# Minibinder variants against a Knr4/Smi1-like protein

The target was a Knr4/Smi1-like domain-containing protein from Actinomycetes.

Target sequence: MNGMEVAELWAEIEHWLRQHAPVTAAALRVPATARDFTAVQQELSAELPADLRAWWSCCDGTDPDVLAEVLPPFYTPYGLHKSLQEWRAKCEQLPVGRAAGRQAGAHSQVFHPEWMPIAGDGYADELVVDLRPGPLRGCVLEWEKDAGRVQWCGWRSIRDMLGSVHRALTEGTAVVHSFPVVTEDGRLTWRVN

Starting binder sequence: MKIRFDLGNGAYIIYDVDLNEWFFFYTDPYGDEFNLSKSYDEEKVKAAIREFSKENNVPVSGV

Modelled complex:
Amino acid sequence: MNGMEVAELWAEIEHWLRQHAPVTAAALRVPATARDFTAVQQELSAELPADLRAWWSCCDGTDPDVLAEVLPPFYTPYGLHKSLQEWRAKCEQLPVGRAAGRQAGAHSQVFHPEWMPIAGDGYADELVVDLRPGPLRGCVLEWEKDAGRVQWCGWRSIRDMLGSVHRALTEGTAVVHSFPVVTEDGRLTWRVN
Amino acid sequence: MKIRFDLGNGAYIIYDVDLNEWFFFYTDPYGDEFNLSKSYDEEKVKAAIREFSKENNVPVSGV
């Protein structure tokens, strides 16, 4: 899948969902606007990575009232406004002086203010894009709130993440341990063999 | 139970016996710790380590 850009990857993922998992596809929201990006970047005092902006320019996440497991192993993508809402909530709850690591990808025991939440399981776990400086800026980390663990760097970028999802859907292969499965009622889910 | 294999220059592997999973960790010279790869397949983690070593000019041994 070398050479495919985010918009091309997403168009093929969305097409696959419409053909095979229409209930999941129905949860997808229309693209975010340029005004949306300006407002979010001002509040973050940071520029979003180009591939994340490209993705939200294709699809502003999912209906916030449903779980739509587009991302393995059980994550529902957030739209831009839900992402910002989660960021604000996490920042308000930060223990004083506990966020650690100055480079993107580096371990922190608690939420880091330079992490942008981009997906959740509807419960306690989230995927975040790491906005800290360094070679891994824009990487996607999995963060498990209740476990308090440093989350591992699951993908080097949003583009890498979408590339792995695209490959899994089109080839029927796993992302790490999770294979794509369509339920009888038309939802994409991810299962361990 | 976790088993650690040091690879030099801050790079190390953890094998988690309970999860049957292999992890690549790196602690850089400034003390930042990274958890950069995991797999049920040790060779996939080793391949990721070799790629990291080349990209970041971090010599490693045993992979």

All structures and binding outcomes here were computed predictions, not measurements.

## 1. Candidate F34S

Binder Phe34, on strand 4, lay against target Gln103, Gly105, Ala106 and Leu136. Its substitution with serine was predicted to be strongly deleterious, and the starting design remained the baseline. The candidate could not be placed reliably on the target, probably because a small hydroxyl side chain could not cover the loop surface as the ring had.

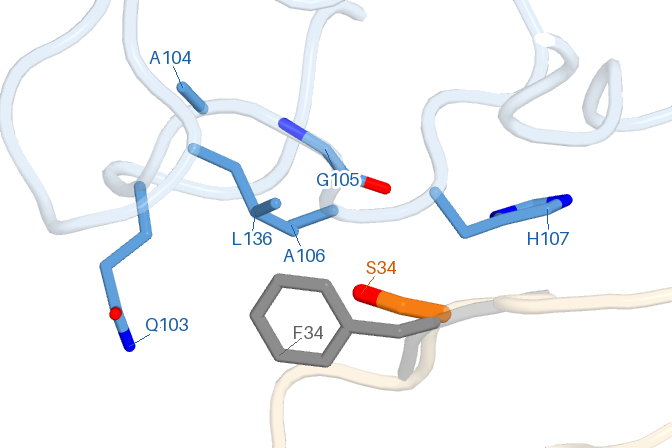
F34S laid onto the earlier design's pose, with the old side chain gray, the new one orange and target residues blue, including Gln103, Gly105, Ala106 and Leu136. These views use one predicted model apiece and draw its polar contacts as dashes; only those that persist from model to model count as bonds in the text.

## 2. Candidate D28R

On strand 3, binder Asp28 formed a hydrogen bond with target Gln103. With arginine there, computed binding went down sharply, and the substitution was dropped. No dependable binding geometry emerged. A long, positive side chain may have fitted poorly where a short acid had approached the target loop.

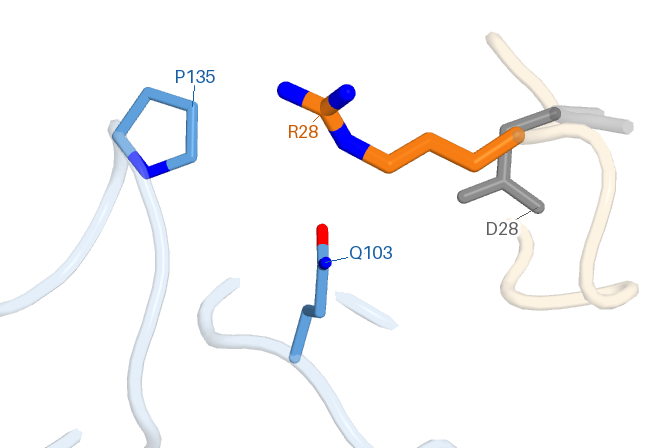
D28R with target Gln103 and Pro135.

## 3. Candidate F34H+S37L

Histidine replaced binder Phe34, which touched the target's Gln103 loop and Leu136, and leucine replaced binder Ser37, which grazed target Trp152. The pair was predicted to be strongly deleterious, so the baseline stood. The modelled complex was too uncertain to assign contacts. Histidine's smaller, more polar ring was a plausible cause, though its effect could not be separated from the leucine's.

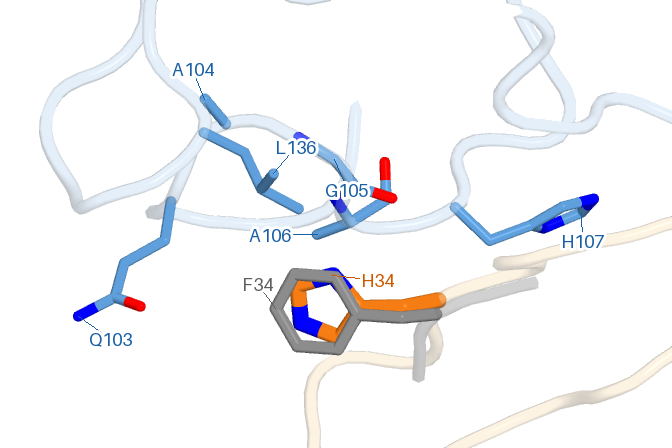
F34H with target Gln103 through His107 and Leu136.

## 4. Candidate N56F

Binder Asn56, on helix 1, had no consistent contact with the target. Computed binding went up with phenylalanine, and this candidate became the baseline. The new ring rested against target Pro135 and Leu136, while binder Asp32 lost its hydrogen bond to target Gln103. Covering those nonpolar side chains probably outweighed the lost bond.

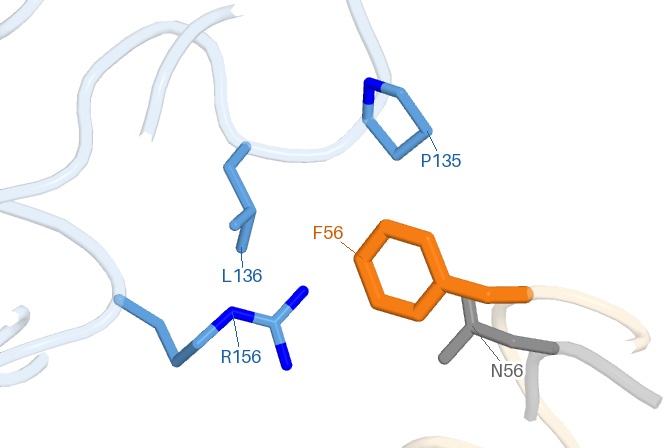
N56F with target Pro135, Leu136 and Arg156.

## 5. Candidate F34L+E55W

This candidate changed binder Phe34, seated against the target's Gln103 loop and Leu136, and binder Glu55, a helix residue salt-bridged to target Arg156. The combination was predicted to be deleterious and was not kept. It gave no trustworthy bound arrangement. Leucine preserved hydrophobicity but lacked a flat aromatic face, and tryptophan removed a complementary charge, so either could have contributed.

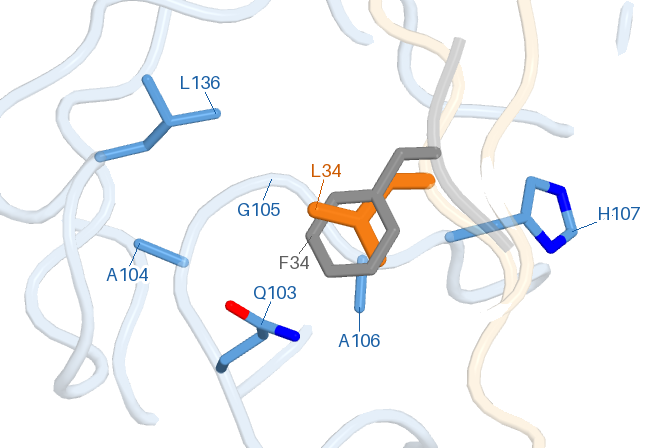
F34L with target Gln103 through His107 and Leu136.

## 6. Candidate F34Y+E55K

Binder Phe34, against target Gln103, Gly105, Ala106 and Leu136, became tyrosine, and binder Glu55, paired with target Arg156, became lysine. Together they were predicted to be beneficial, and both joined N56F in the baseline.

Tyr34 kept contact with target Gly105 and Ala106, although binder Asp28 lost its hydrogen bond to target Gln103. Lys55 brought a like charge near target Arg156, but binder Glu51 took over the salt bridge. The retained ring and replacement charge pair may explain why the changes were tolerated, but the gain could not be assigned to either substitution.

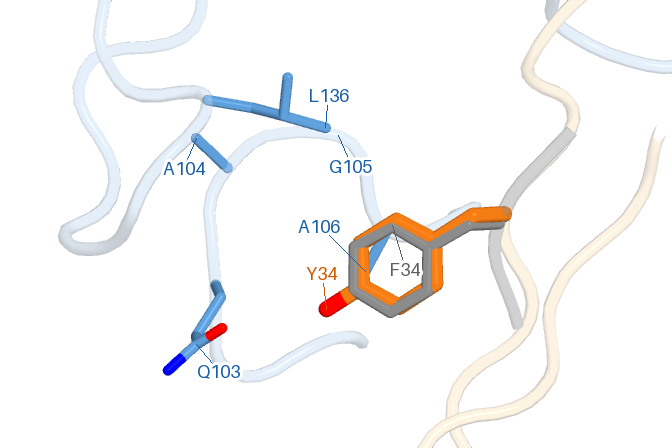
F34Y with target Gln103 through Ala106 and Leu136.

## 7. Candidate S37A

Binder Ser37, on strand 4, made only glancing contact with target Trp152. Alanine was predicted to be neutral, and the baseline kept serine. The new side chain met Trp152 just as lightly, and the salt bridge from binder Glu51 to target Arg156 disappeared. The serine hydroxyl apparently contributed little.

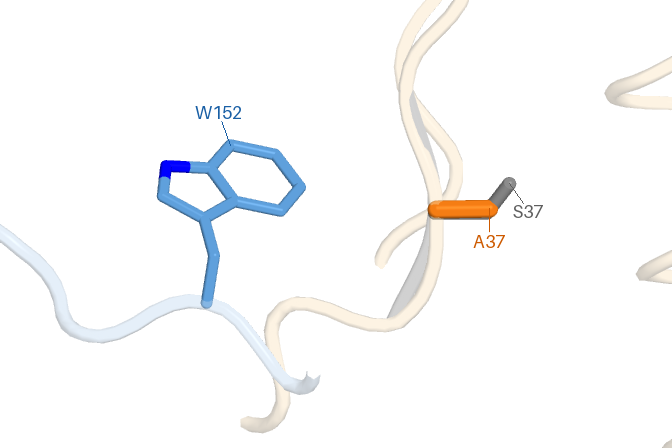
S37A with target Trp152.

## 8. Candidate Y30E+Y34F

Binder Tyr30, in a loop, leaned on target Arg102, while binder Tyr34 covered target Gly105 and Ala106. When they became glutamate and phenylalanine, computed binding went down, leaving the baseline unchanged.

Glu30 formed a salt bridge with target Arg102, Phe34 regained target Gln103 and Leu136, and binder Asp28 again bonded to Gln103. However, binder Phe23 and Phe25 lost contact with target Trp152, and binder Glu51 lost its bridge to target Arg156. Those losses may have outweighed the new charge pair, but neither substitution was tested alone.

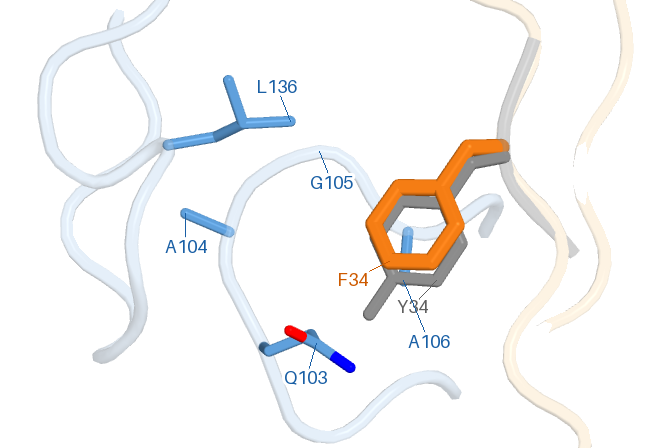
Y34F with target Gln103 through Ala106 and Leu136.

## 9. Candidate Y40F

The binder's loop residue Tyr40 sat against target His177. Removing its hydroxyl left computed binding about the same, and the substitution was not adopted. Phe40 still met His177, while binder Asn35 lost contact with target Val150. The ring, rather than the hydroxyl, seemed to supply the interaction at this position.

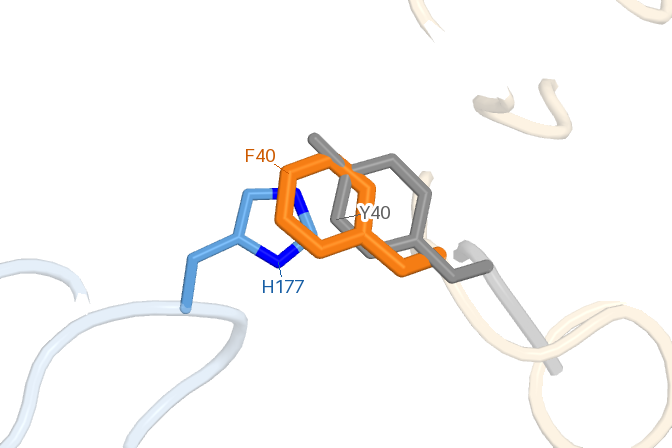
Y40F with target His177.

## 10. Candidate Y34Q

Glutamine replaced binder Tyr34, whose ring lay over target Gly105 and Ala106. Computed binding went down steeply, and tyrosine stayed. The candidate had no reliably modelled position on the target. Together with the serine result, this suggested that polar groups could not stand in for a broad ring, which suits the exposed backbone around such small residues.

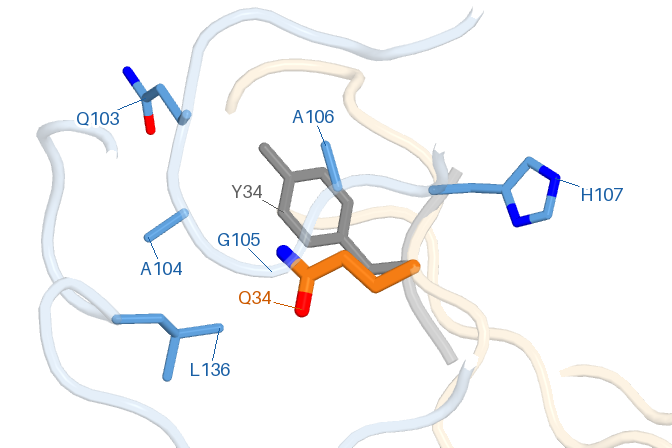
Y34Q with target Gln103 through His107 and Leu136.

## 11. Candidate S37A+F56I

Binder Ser37 brushed target Trp152, and binder Phe56 covered target Pro135 and Leu136. Changing them to alanine and isoleucine was predicted to be beneficial, and both were carried forward.

Ala37 and Ile56 kept the same partners. Binder Asp32 gained a salt bridge with target Arg102, and binder Lys55 settled against target Leu136, while binder Asn35 and Glu51 lost their respective contacts with target Val150 and Arg156. Since S37A alone had been neutral, F56I was the likelier source of the gain, perhaps because a compact, branched side chain fitted the nonpolar patch better.

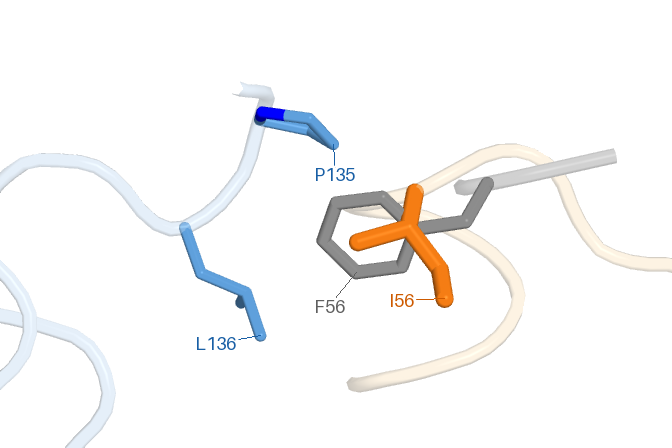
F56I with target Pro135 and Leu136.

## 12. Candidate E33Q+A37L

On strand 4, binder Glu33 shared a backbone hydrogen bond with target His107, and binder Ala37 just reached target Trp152. With glutamine and leucine in their places, computed binding went down, and the baseline was retained.

Gln33 kept the backbone bond and added packing against His107, but Leu37 still only skimmed Trp152. Binder Lys55 gained contact with target Pro135, whereas binder Asp32 lost its bridge to target Arg102 and binder Tyr34 lost a contact it had made with target Leu136. The strand may have shifted unfavorably in response to either substitution.

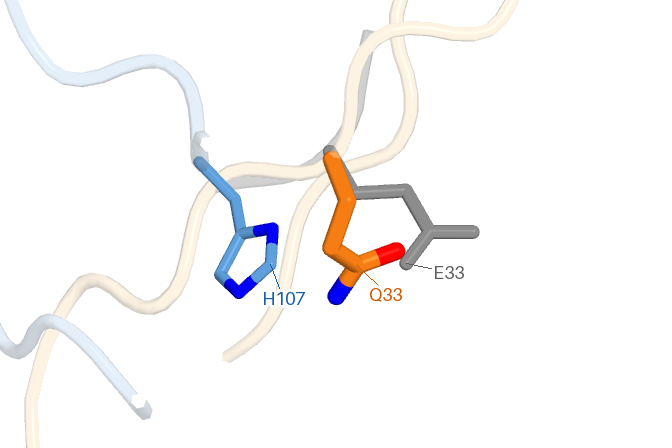
E33Q with target His107.

## 13. Candidate I49A

Binder Ile49, on helix 1, made no persistent contact with the target. Shortening it to alanine was predicted to be beneficial, and the candidate became the baseline. Ala49 did not engage the target either. Binder Asn35 regained target Val150, and binder Asp32 lost its salt bridge with target Arg102. These contacts did not clearly explain the gain, though altered packing within the binder was possible.

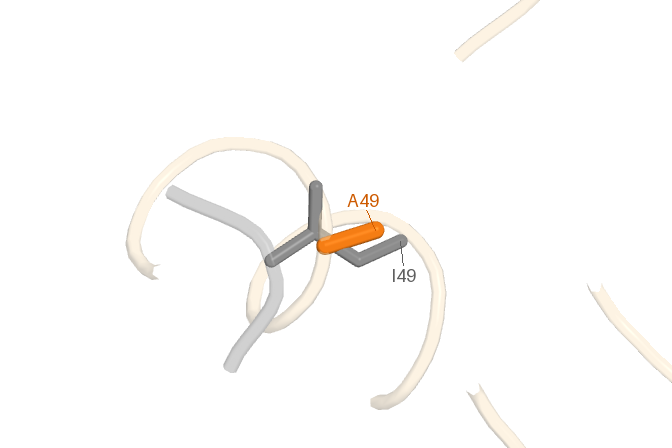
I49A, with no target residue near enough to be drawn.

## 14. Candidate K38T

Binder Lys38, on strand 4, formed a salt bridge with target Glu142 and lay alongside target Trp152. Threonine was predicted to be deleterious, so lysine was kept. Thr38 still touched Trp152 but, being short and uncharged, could not maintain the salt bridge, which probably accounted for the decline.

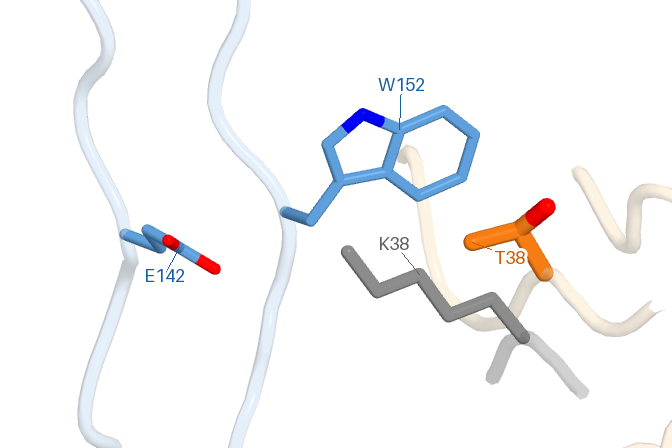
K38T with target Glu142 and Trp152.

## 15. Candidate L36F

The backbone of binder Leu36, on strand 4, was hydrogen-bonded to target Arg156. Computed binding went down with phenylalanine, and the baseline held. Phe36 reached target Leu136 but no longer made that bond, while binder Asn35 gained a hydrogen bond to the backbone of target Val150. Accommodating the larger ring may have cost more at Arg156 than the new contacts returned.

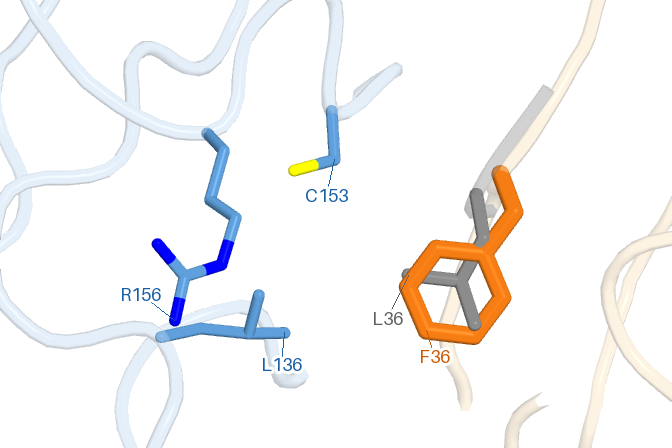
L36F with target Leu136, Cys153 and Arg156.

## The final design and what the predictions favor

Candidate 13 was the best overall, with predicted binding far better than the start. It carried F34Y+S37A+I49A+E55K+N56I.

Final binder sequence: MKIRFDLGNGAYIIYDVDLNEWFFFYTDPYGDEYNLAKSYDEEKVKAAAREFSKKINVPVSGV

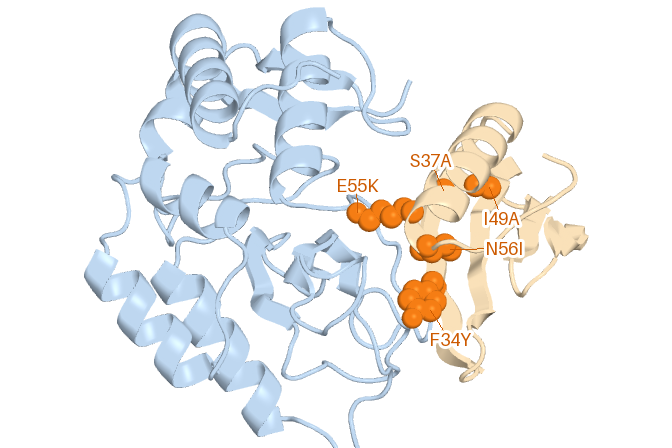
The whole final complex, with the target pale blue, the binder pale orange and side chains that differ from the start as orange spheres.

In this confidently modelled interface, binder strand 4 carried most of the contacts. The predictions favor preserving its backbone hydrogen bonds, from Glu33, Asn35 and Leu36 to target His107, Cys153 and Arg156, respectively. On that strand they favor tyrosine or phenylalanine at position 34, over target Gly105, Ala106 and Leu136, and a long, positive side chain at 38 to reach target Glu142 and Trp152.

On the binder helix, they favor a hydrophobic residue at 56, preferably isoleucine, near target Pro135 and Leu136, and alanine over isoleucine at 49. Position 55 need not be acidic, since lysine there rested against target Leu136. In the binder loops, Tyr30 met target Arg102, and either tyrosine or phenylalanine at 40 suited target His177.

The predictions disfavor serine or glutamine at binder position 34, arginine at 28, phenylalanine at 36 and threonine at 38. Histidine or leucine at 34, leucine at 37, glutamate at 30, glutamine at 33 and tryptophan at 55 appeared only in pairs predicted to be deleterious, so the case against each is less certain.